Side-chain edits in a nanobody against an XRE family transcriptional regulator

The surface this nanobody covers belongs to an XRE family transcriptional regulator from Pseudomonadota. It is mostly helical, with a stretch rich in acidic side chains, a group of aromatic and aliphatic residues, and adjoining loops. All structures and binding outcomes here are computed, and none has been checked by experiment.

Target sequence: MFKNGMRPVHPGEVLREDFQSEMGFSAAALARALNVSTPTVNNILLERGGVSADMALRLAICLDTTPEFWLNLQTAYELRKAEQEHGDEIAAAVHRLVA

Starting nanobody: AVQLQASGGGFVQPGGSLRLSCAASGFRVYIYDIGWFRQAPGKEREFVSAIAPLSGSTYYADSVKGRFTISRDNSKNTVYLQMNSLRAEDTATYYCARALGLRPELLSLPRLYRVWGQGTQVTVSS

Residues are numbered sequentially along each chain, not by an antibody scheme. In the starting nanobody's CDR1, Arg28 pairs with target Glu13, Tyr30 lies against target Met6 and Val9, and Ile31 and Tyr32 both meet target Phe69. Leu54 in CDR2 rests on target Asn72 and Leu73. CDR3 hydrogen-bonds through its backbone to target Thr66, and its Arg114 pairs with target Asp64. Each trial edits the best nanobody so far, which I call the parent.

Trial 1 is L100P, in CDR3, and predicted binding to the target holds about steady. The leucine touches target Phe19 and Thr65 and makes a main-chain hydrogen bond with Thr66. Proline gives up that bond and, in a shifted pose, sits against target Asp18, Phe19 and Phe69. Binder Arg98 gains a salt bridge to target Asp18, while binder Arg28 loses its bridge to target Glu13. The gains and losses seem to cancel, and the parent stays.

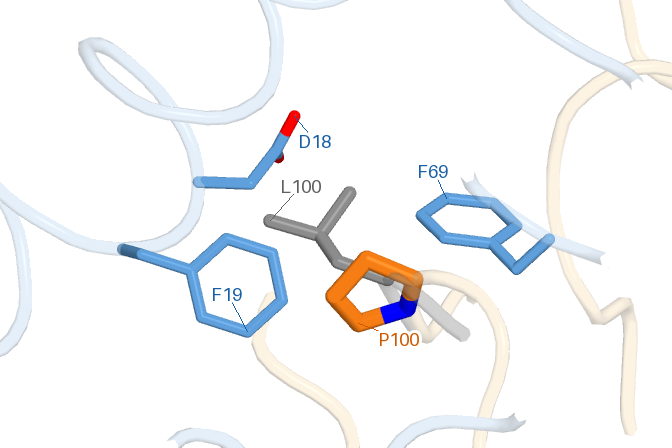
L100P near target Asp18, Phe19 and Phe69, with the old binder laid onto the new pose, the old side chain gray, the new one orange and target residues blue. Here and below, any dashes link polar atoms that lie close in one sampled model; the text goes by what most predictions agree on, which may be fewer bonds.

In trial 2, the CDR1 variant I31P is predicted to bind less well than the parent. Isoleucine lies against a hydrophobic group formed by target Val14, Phe69 and Leu73, whereas the proline variant cannot be placed reliably. Proline has less reach and restricts the backbone, so I suspect it fits that surface poorly. Ile31 is kept.

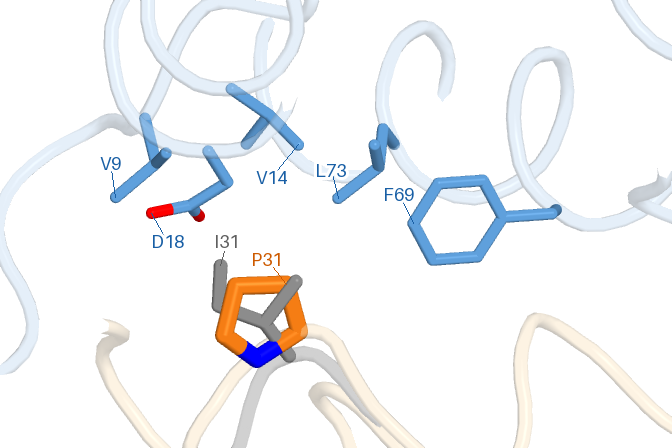
I31P with target Val9, Val14, Asp18, Phe69 and Leu73.

Trial 3, Y30H/R114N, is predicted to make the interaction weaker than the parent's. In CDR1, a smaller, more polar ring replaces the tyrosine covering target Met6 and Val9. In CDR3, a neutral amide replaces the arginine paired with target Asp64. Either loss could matter, but with the edits made together and no trustworthy pose to inspect, I cannot divide the blame. Neither is carried forward.

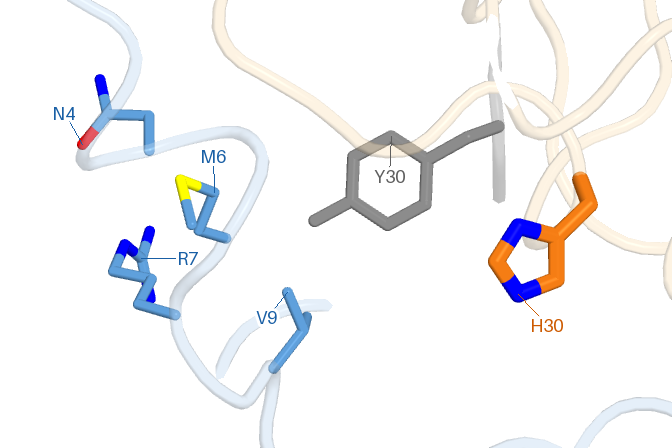
Y30H with target Asn4, Met6, Arg7 and Val9.

With L54N in trial 4, the expected affinity sinks below the parent's. This CDR2 leucine leans on target Asn72 and Leu73, and the variant has no well-defined binding mode. Asparagine is similar in size but polar, which suggests that this part of the helix prefers a nonpolar partner. The edit is dropped.

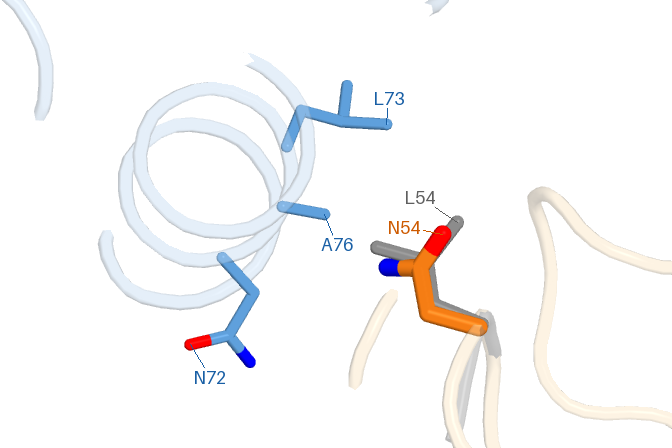
L54N, with the variant laid onto the earlier design's pose, beside target Asn72, Leu73 and Ala76.

Trial 5 is Y32F in CDR1, and the expected effect on affinity is strongly beneficial. Tyrosine hydrogen-bonds to target Asp18 and presses against both Asp18 and Phe69. Phenylalanine loses the bond, keeps the packing and also reaches target Phe19, which binder Leu100 releases. Meanwhile binder Arg28 gains a backbone hydrogen bond to target Asp18. My reading is that removing the hydroxyl lets the ring settle among the target's aromatics while the aspartate finds another partner. Y32F becomes the parent.

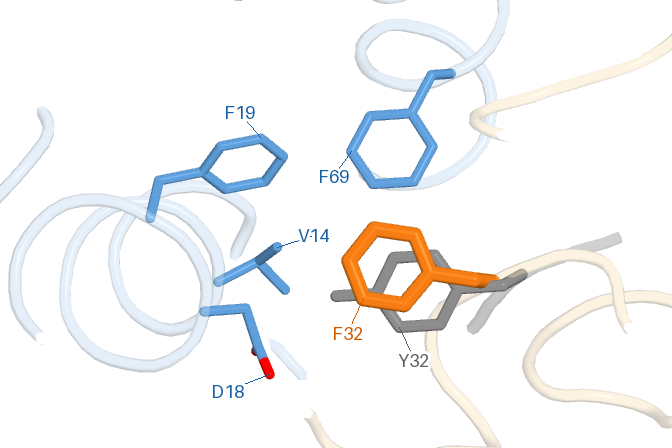
Y32F with target Val14, Asp18, Phe19 and Phe69.

For R28P, trial 6, modeled binding is lower. In the parent, this CDR1 arginine bridges to target Glu13 and Asp18 and makes the backbone bond to Asp18, although it sits near the like charge of target Arg7. Proline touches only target Val9. The pose moves, and binder Ile31 trades target Val14 and Phe69 for Val9 and Leu73, while binder Phe32 leaves target Phe19. Lost charge pairing and a stiffer loop may both contribute, and Arg28 stays.

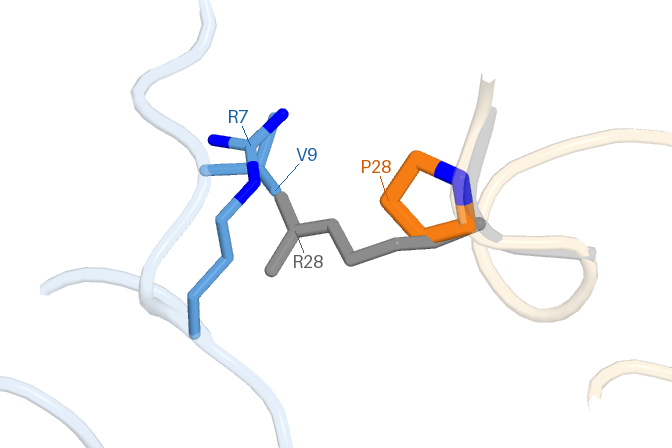
R28P near target Arg7 and Val9, with the old binder laid onto the new pose.

The trial 7 variant, R114H, is predicted to bind far worse than the parent. Arginine reaches from CDR3 to form a salt bridge with target Asp64, and with histidine no dependable complex emerges. Histidine is shorter and mostly uncharged at neutral pH, so it is plausibly a poor substitute opposite a carboxylate. The parent is unchanged.

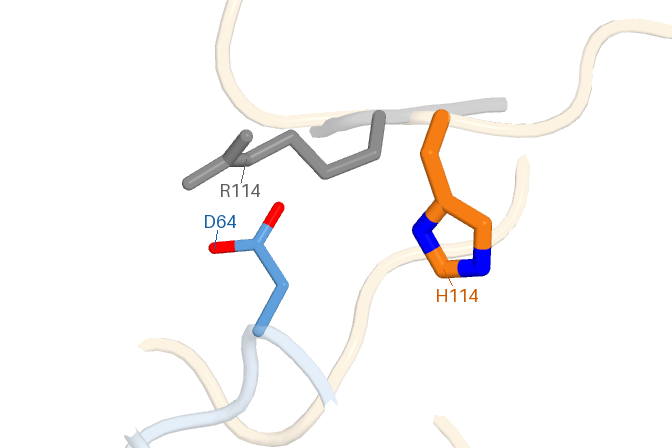
R114H with target Asp64.

In trial 8, the CDR1 edit F27K makes the computed interaction stronger. Phenylalanine only grazes target Asp18, and lysine only brushes target Gly5 and Arg7, so the residue's own contacts do not explain the gain. The pose does shift. Binder Tyr30 now hydrogen-bonds to the backbone of target Arg7 and, along with binder Ile31, gains contact with target Val9. In exchange, Ile31 leaves target Phe69, and target Asp18 loses the backbone bond from binder Arg28 and the packing from binder Phe32. The benefit may come from this reseating of the loop. The parent is now F27K/Y32F.

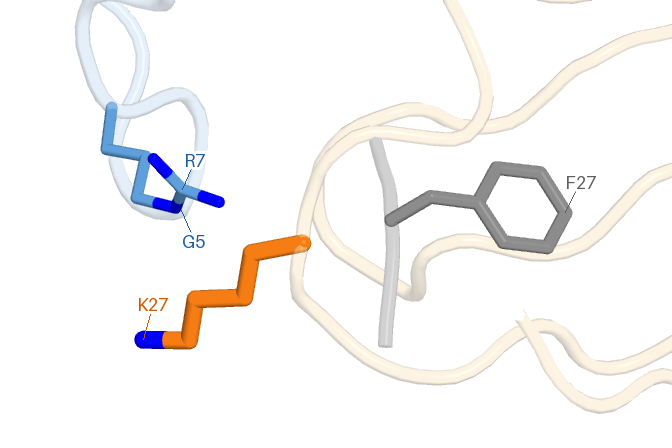
F27K near target Gly5 and Arg7, with the old binder laid onto the new pose.

Trial 9 is I31Y, whose predicted affinity falls below the parent's. Isoleucine here contacts target Val9, Val14 and Leu73, and tyrosine keeps Val9 and Leu73 but loses Val14. As the nanobody moves, its Arg28 gives up salt bridges to target Glu13 and Asp18, though its Lys27 and Arg103 pick up target Asp18 and Asp64, respectively. Taken with the proline result, this suggests that isoleucine's shape suits the patch better than either ring. Ile31 remains.

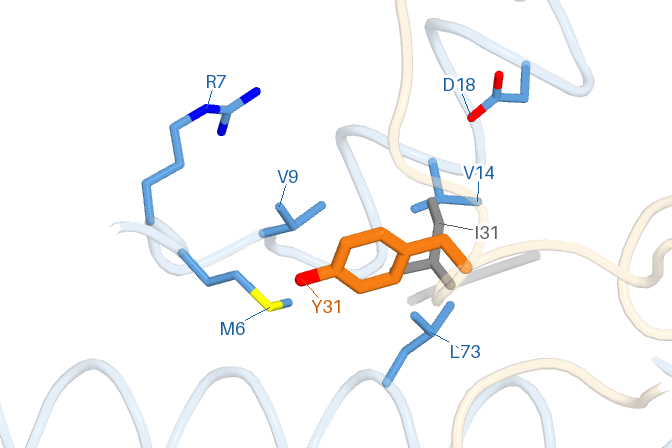
I31Y with target Met6, Arg7, Val9, Val14, Asp18 and Leu73.

In trial 10, the expected effect of G101S on affinity is severely detrimental. This CDR3 glycine makes a backbone-to-backbone hydrogen bond with target Thr66, and the serine variant finds no convincing position on the target. Such a close approach of main chains may leave no room for a side chain, or may need backbone angles that glycine adopts most easily. The glycine is retained.

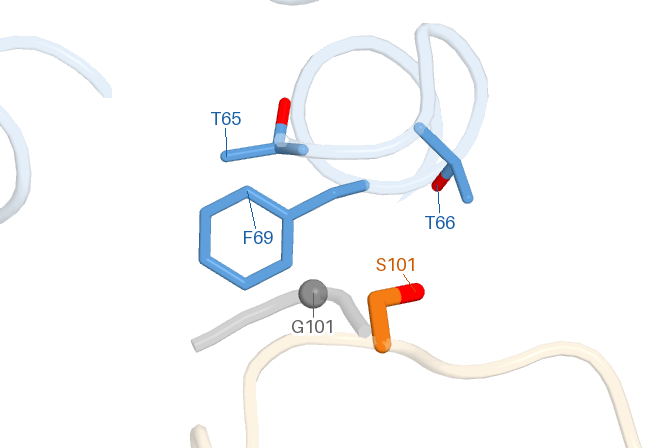
G101S with target Thr65, Thr66 and Phe69.

For R28S/L100G, trial 11, predicted binding is much lower. Binder Arg28 touches target Val9 and pairs with Glu13 and Asp18, whereas serine holds no lasting contact. Binder Leu100, which in this parent lies against target Asp18, Phe19 and Phe69, becomes a glycine that merely skims Phe19, Thr65 and Phe69. In the altered pose, binder Lys27 gains salt bridges to target Glu17 and Asp18, but binder Tyr30 loses its hold on target Arg7 and Val9. Both edits remove interactions, so their costs cannot be separated, and neither is kept.

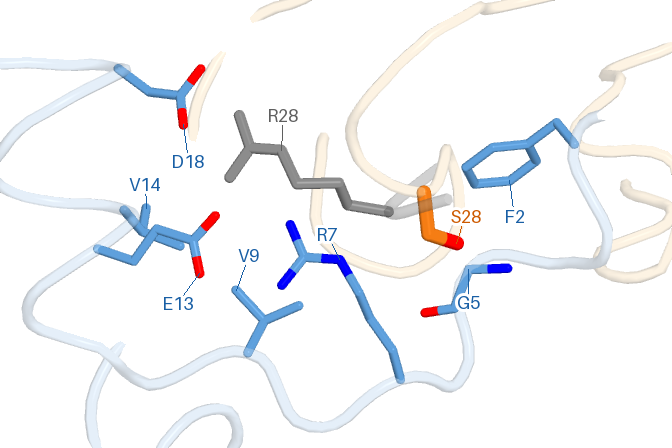
R28S with target Phe2, Gly5, Arg7, Val9, Glu13, Val14 and Asp18.

Trial 12 is K27W, which is expected to bind far worse than the parent. Lysine's light touch on target Gly5 and Arg7 gives way to an equally light touch on Asp18, much like that of the original phenylalanine. The pose shifts, and the contacts that binder Tyr30 and Ile31 gained around target Arg7 and Val9 disappear, although Ile31 returns to target Phe69. An aromatic residue here seems to favor a less productive seating of CDR1, but the contacts hardly explain the size of the drop. Lys27 stays.

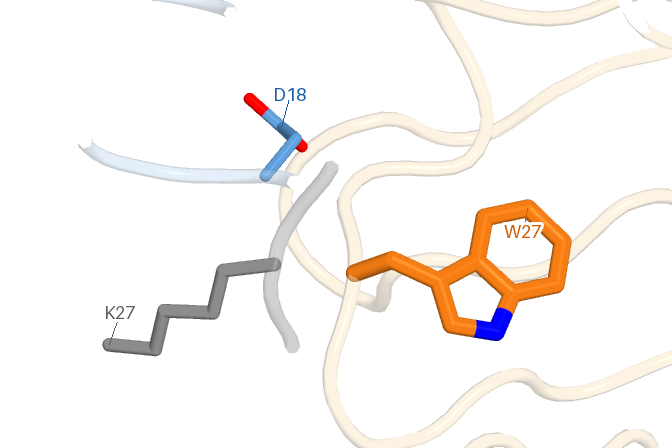
K27W near target Asp18, with the old binder laid onto the new pose.

In trial 13, L54F/L100V is modeled to strengthen the interaction relative to the parent. In CDR2, phenylalanine keeps leucine's contacts with target Asn72 and Leu73 and adds Phe69. In CDR3, the smaller valine meets the same target residues as leucine, namely Asp18, Phe19 and Phe69. The pose adjusts so that binder Lys27 bridges to target Glu17 and Asp18, binder Arg28 loses its salt bridges, and binder Phe32 regains target Asp18. Fuller coverage of target Phe69 is a reasonable explanation, but neither edit is tested alone, so the credit belongs to the pair. Both enter the parent.

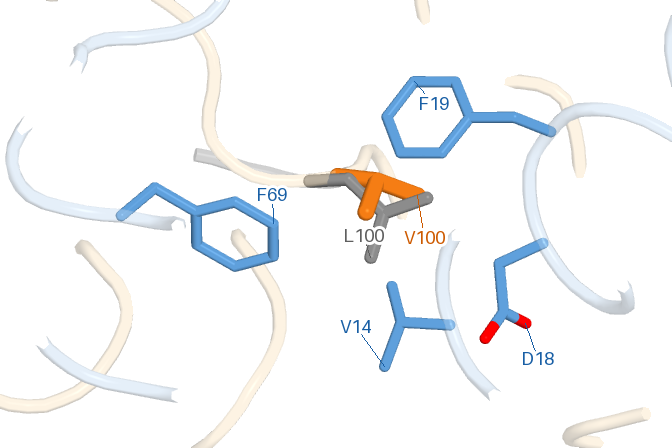
L100V with target Val14, Asp18, Phe19 and Phe69.

With R114K in trial 14, the computed affinity drops below the parent's. By now binder Arg114 has different partners: it pairs with target Glu22, hydrogen-bonds to the backbone of Asp18 and lies along Met23. Lysine only rests against target Glu22. Since the charge is unchanged, arginine's reach and its broad hydrogen-bonding guanidinium group are the likely difference, which also fits the histidine and asparagine variants. Arg114 is kept.

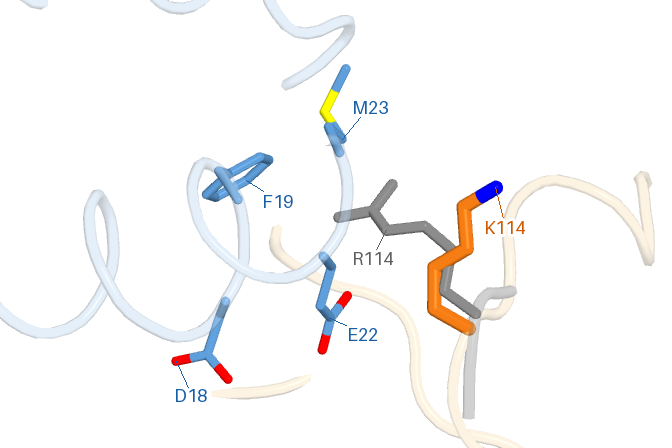
R114K with target Asp18, Phe19, Glu22 and Met23.

Trial 15 is V100I, and its expected effect on affinity is detrimental. Isoleucine contacts target Asp18, Phe19 and Phe69 just as valine does. Farther along CDR3, however, Arg103 loses its main-chain hydrogen bond with target Asp64 and its contact with Thr65. The extra carbon may nudge CDR3 away from that target loop. The parent keeps valine.

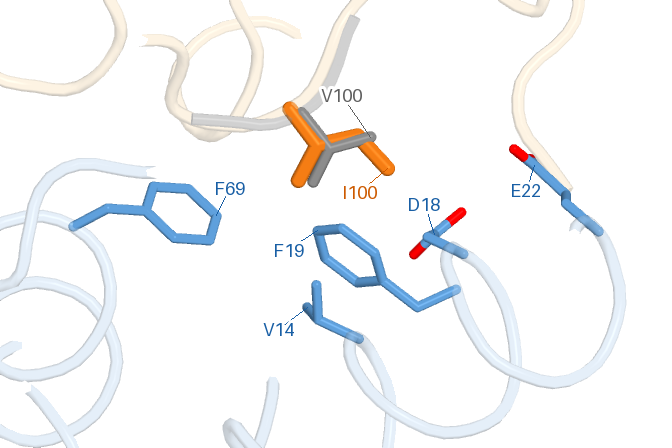
V100I with target Val14, Asp18, Phe19, Glu22 and Phe69.

For P53Y/V100M, trial 16, computed binding is lower. Pro53 in CDR2 sits against target Phe69, while tyrosine finds no stable partner. Methionine preserves valine's contacts with target Asp18, Phe19 and Phe69. Elsewhere, target Asp18 loses its salt bridge with binder Lys27 and its packing with binder Phe32, and binder Arg28 moves near the positive charge of target Arg7. Either the lost proline contact or the longer side chain at position 100 could be responsible, and both edits are set aside.

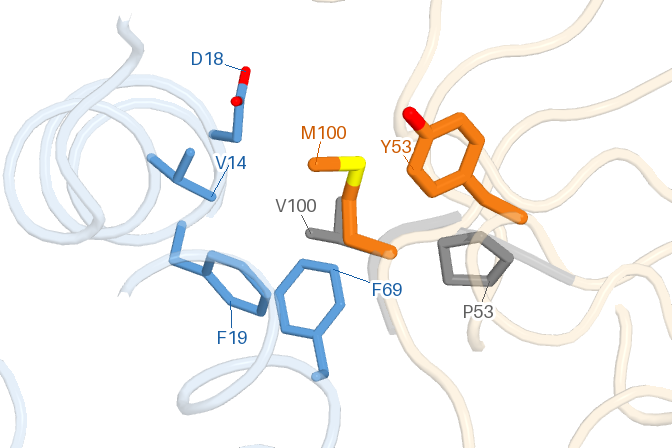
P53Y/V100M with target Val14, Asp18, Phe19 and Phe69.

The best design of the series is F27K/Y32F/L54F/L100V. It is predicted to bind far better than the starting nanobody, and its interface is modeled with confidence.

Final nanobody: AVQLQASGGGFVQPGGSLRLSCAASGKRVYIFDIGWFRQAPGKEREFVSAIAPFSGSTYYADSVKGRFTISRDNSKNTVYLQMNSLRAEDTATYYCARAVGLRPELLSLPRLYRVWGQGTQVTVSS

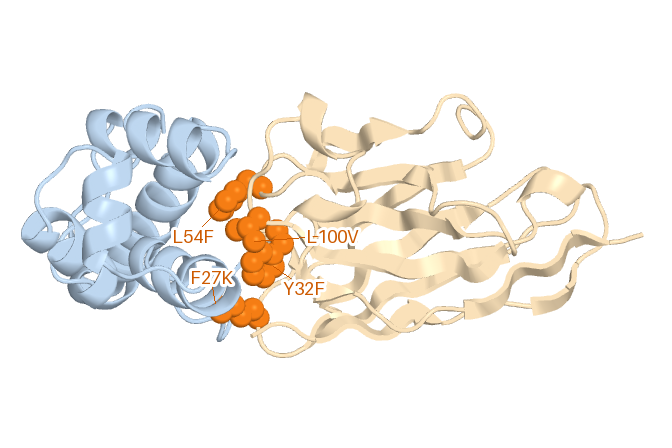
The whole final complex, with the target pale blue, the binder pale orange and the side chains that differ from the start as orange spheres.

The predictions favor a binder that covers target Phe19, Phe69 and Leu73 with closely fitting nonpolar side chains. On the nanobody, that means isoleucine at 31, proline at 53, and phenylalanine at 54 together with valine at 100. At position 32, beside target Asp18, phenylalanine is strongly preferred to tyrosine. Around this core, the target's acidic helix suits positive charges: binder Lys27 faces target Glu13, Glu17 and Asp18, while binder Arg98 and Arg114 engage target Asp18 and Glu22. CDR3 holds the target loop from Asp64 to Thr66 through the backbones of its Gly101 and Arg103.

The same predictions argue against an aromatic residue at binder position 27, proline at 28, proline or tyrosine at 31, asparagine at 54, and even a side chain as small as serine at 101. Conservative swaps also deserve caution, since lysine for Arg114 and isoleucine for Val100 each lower the expected affinity.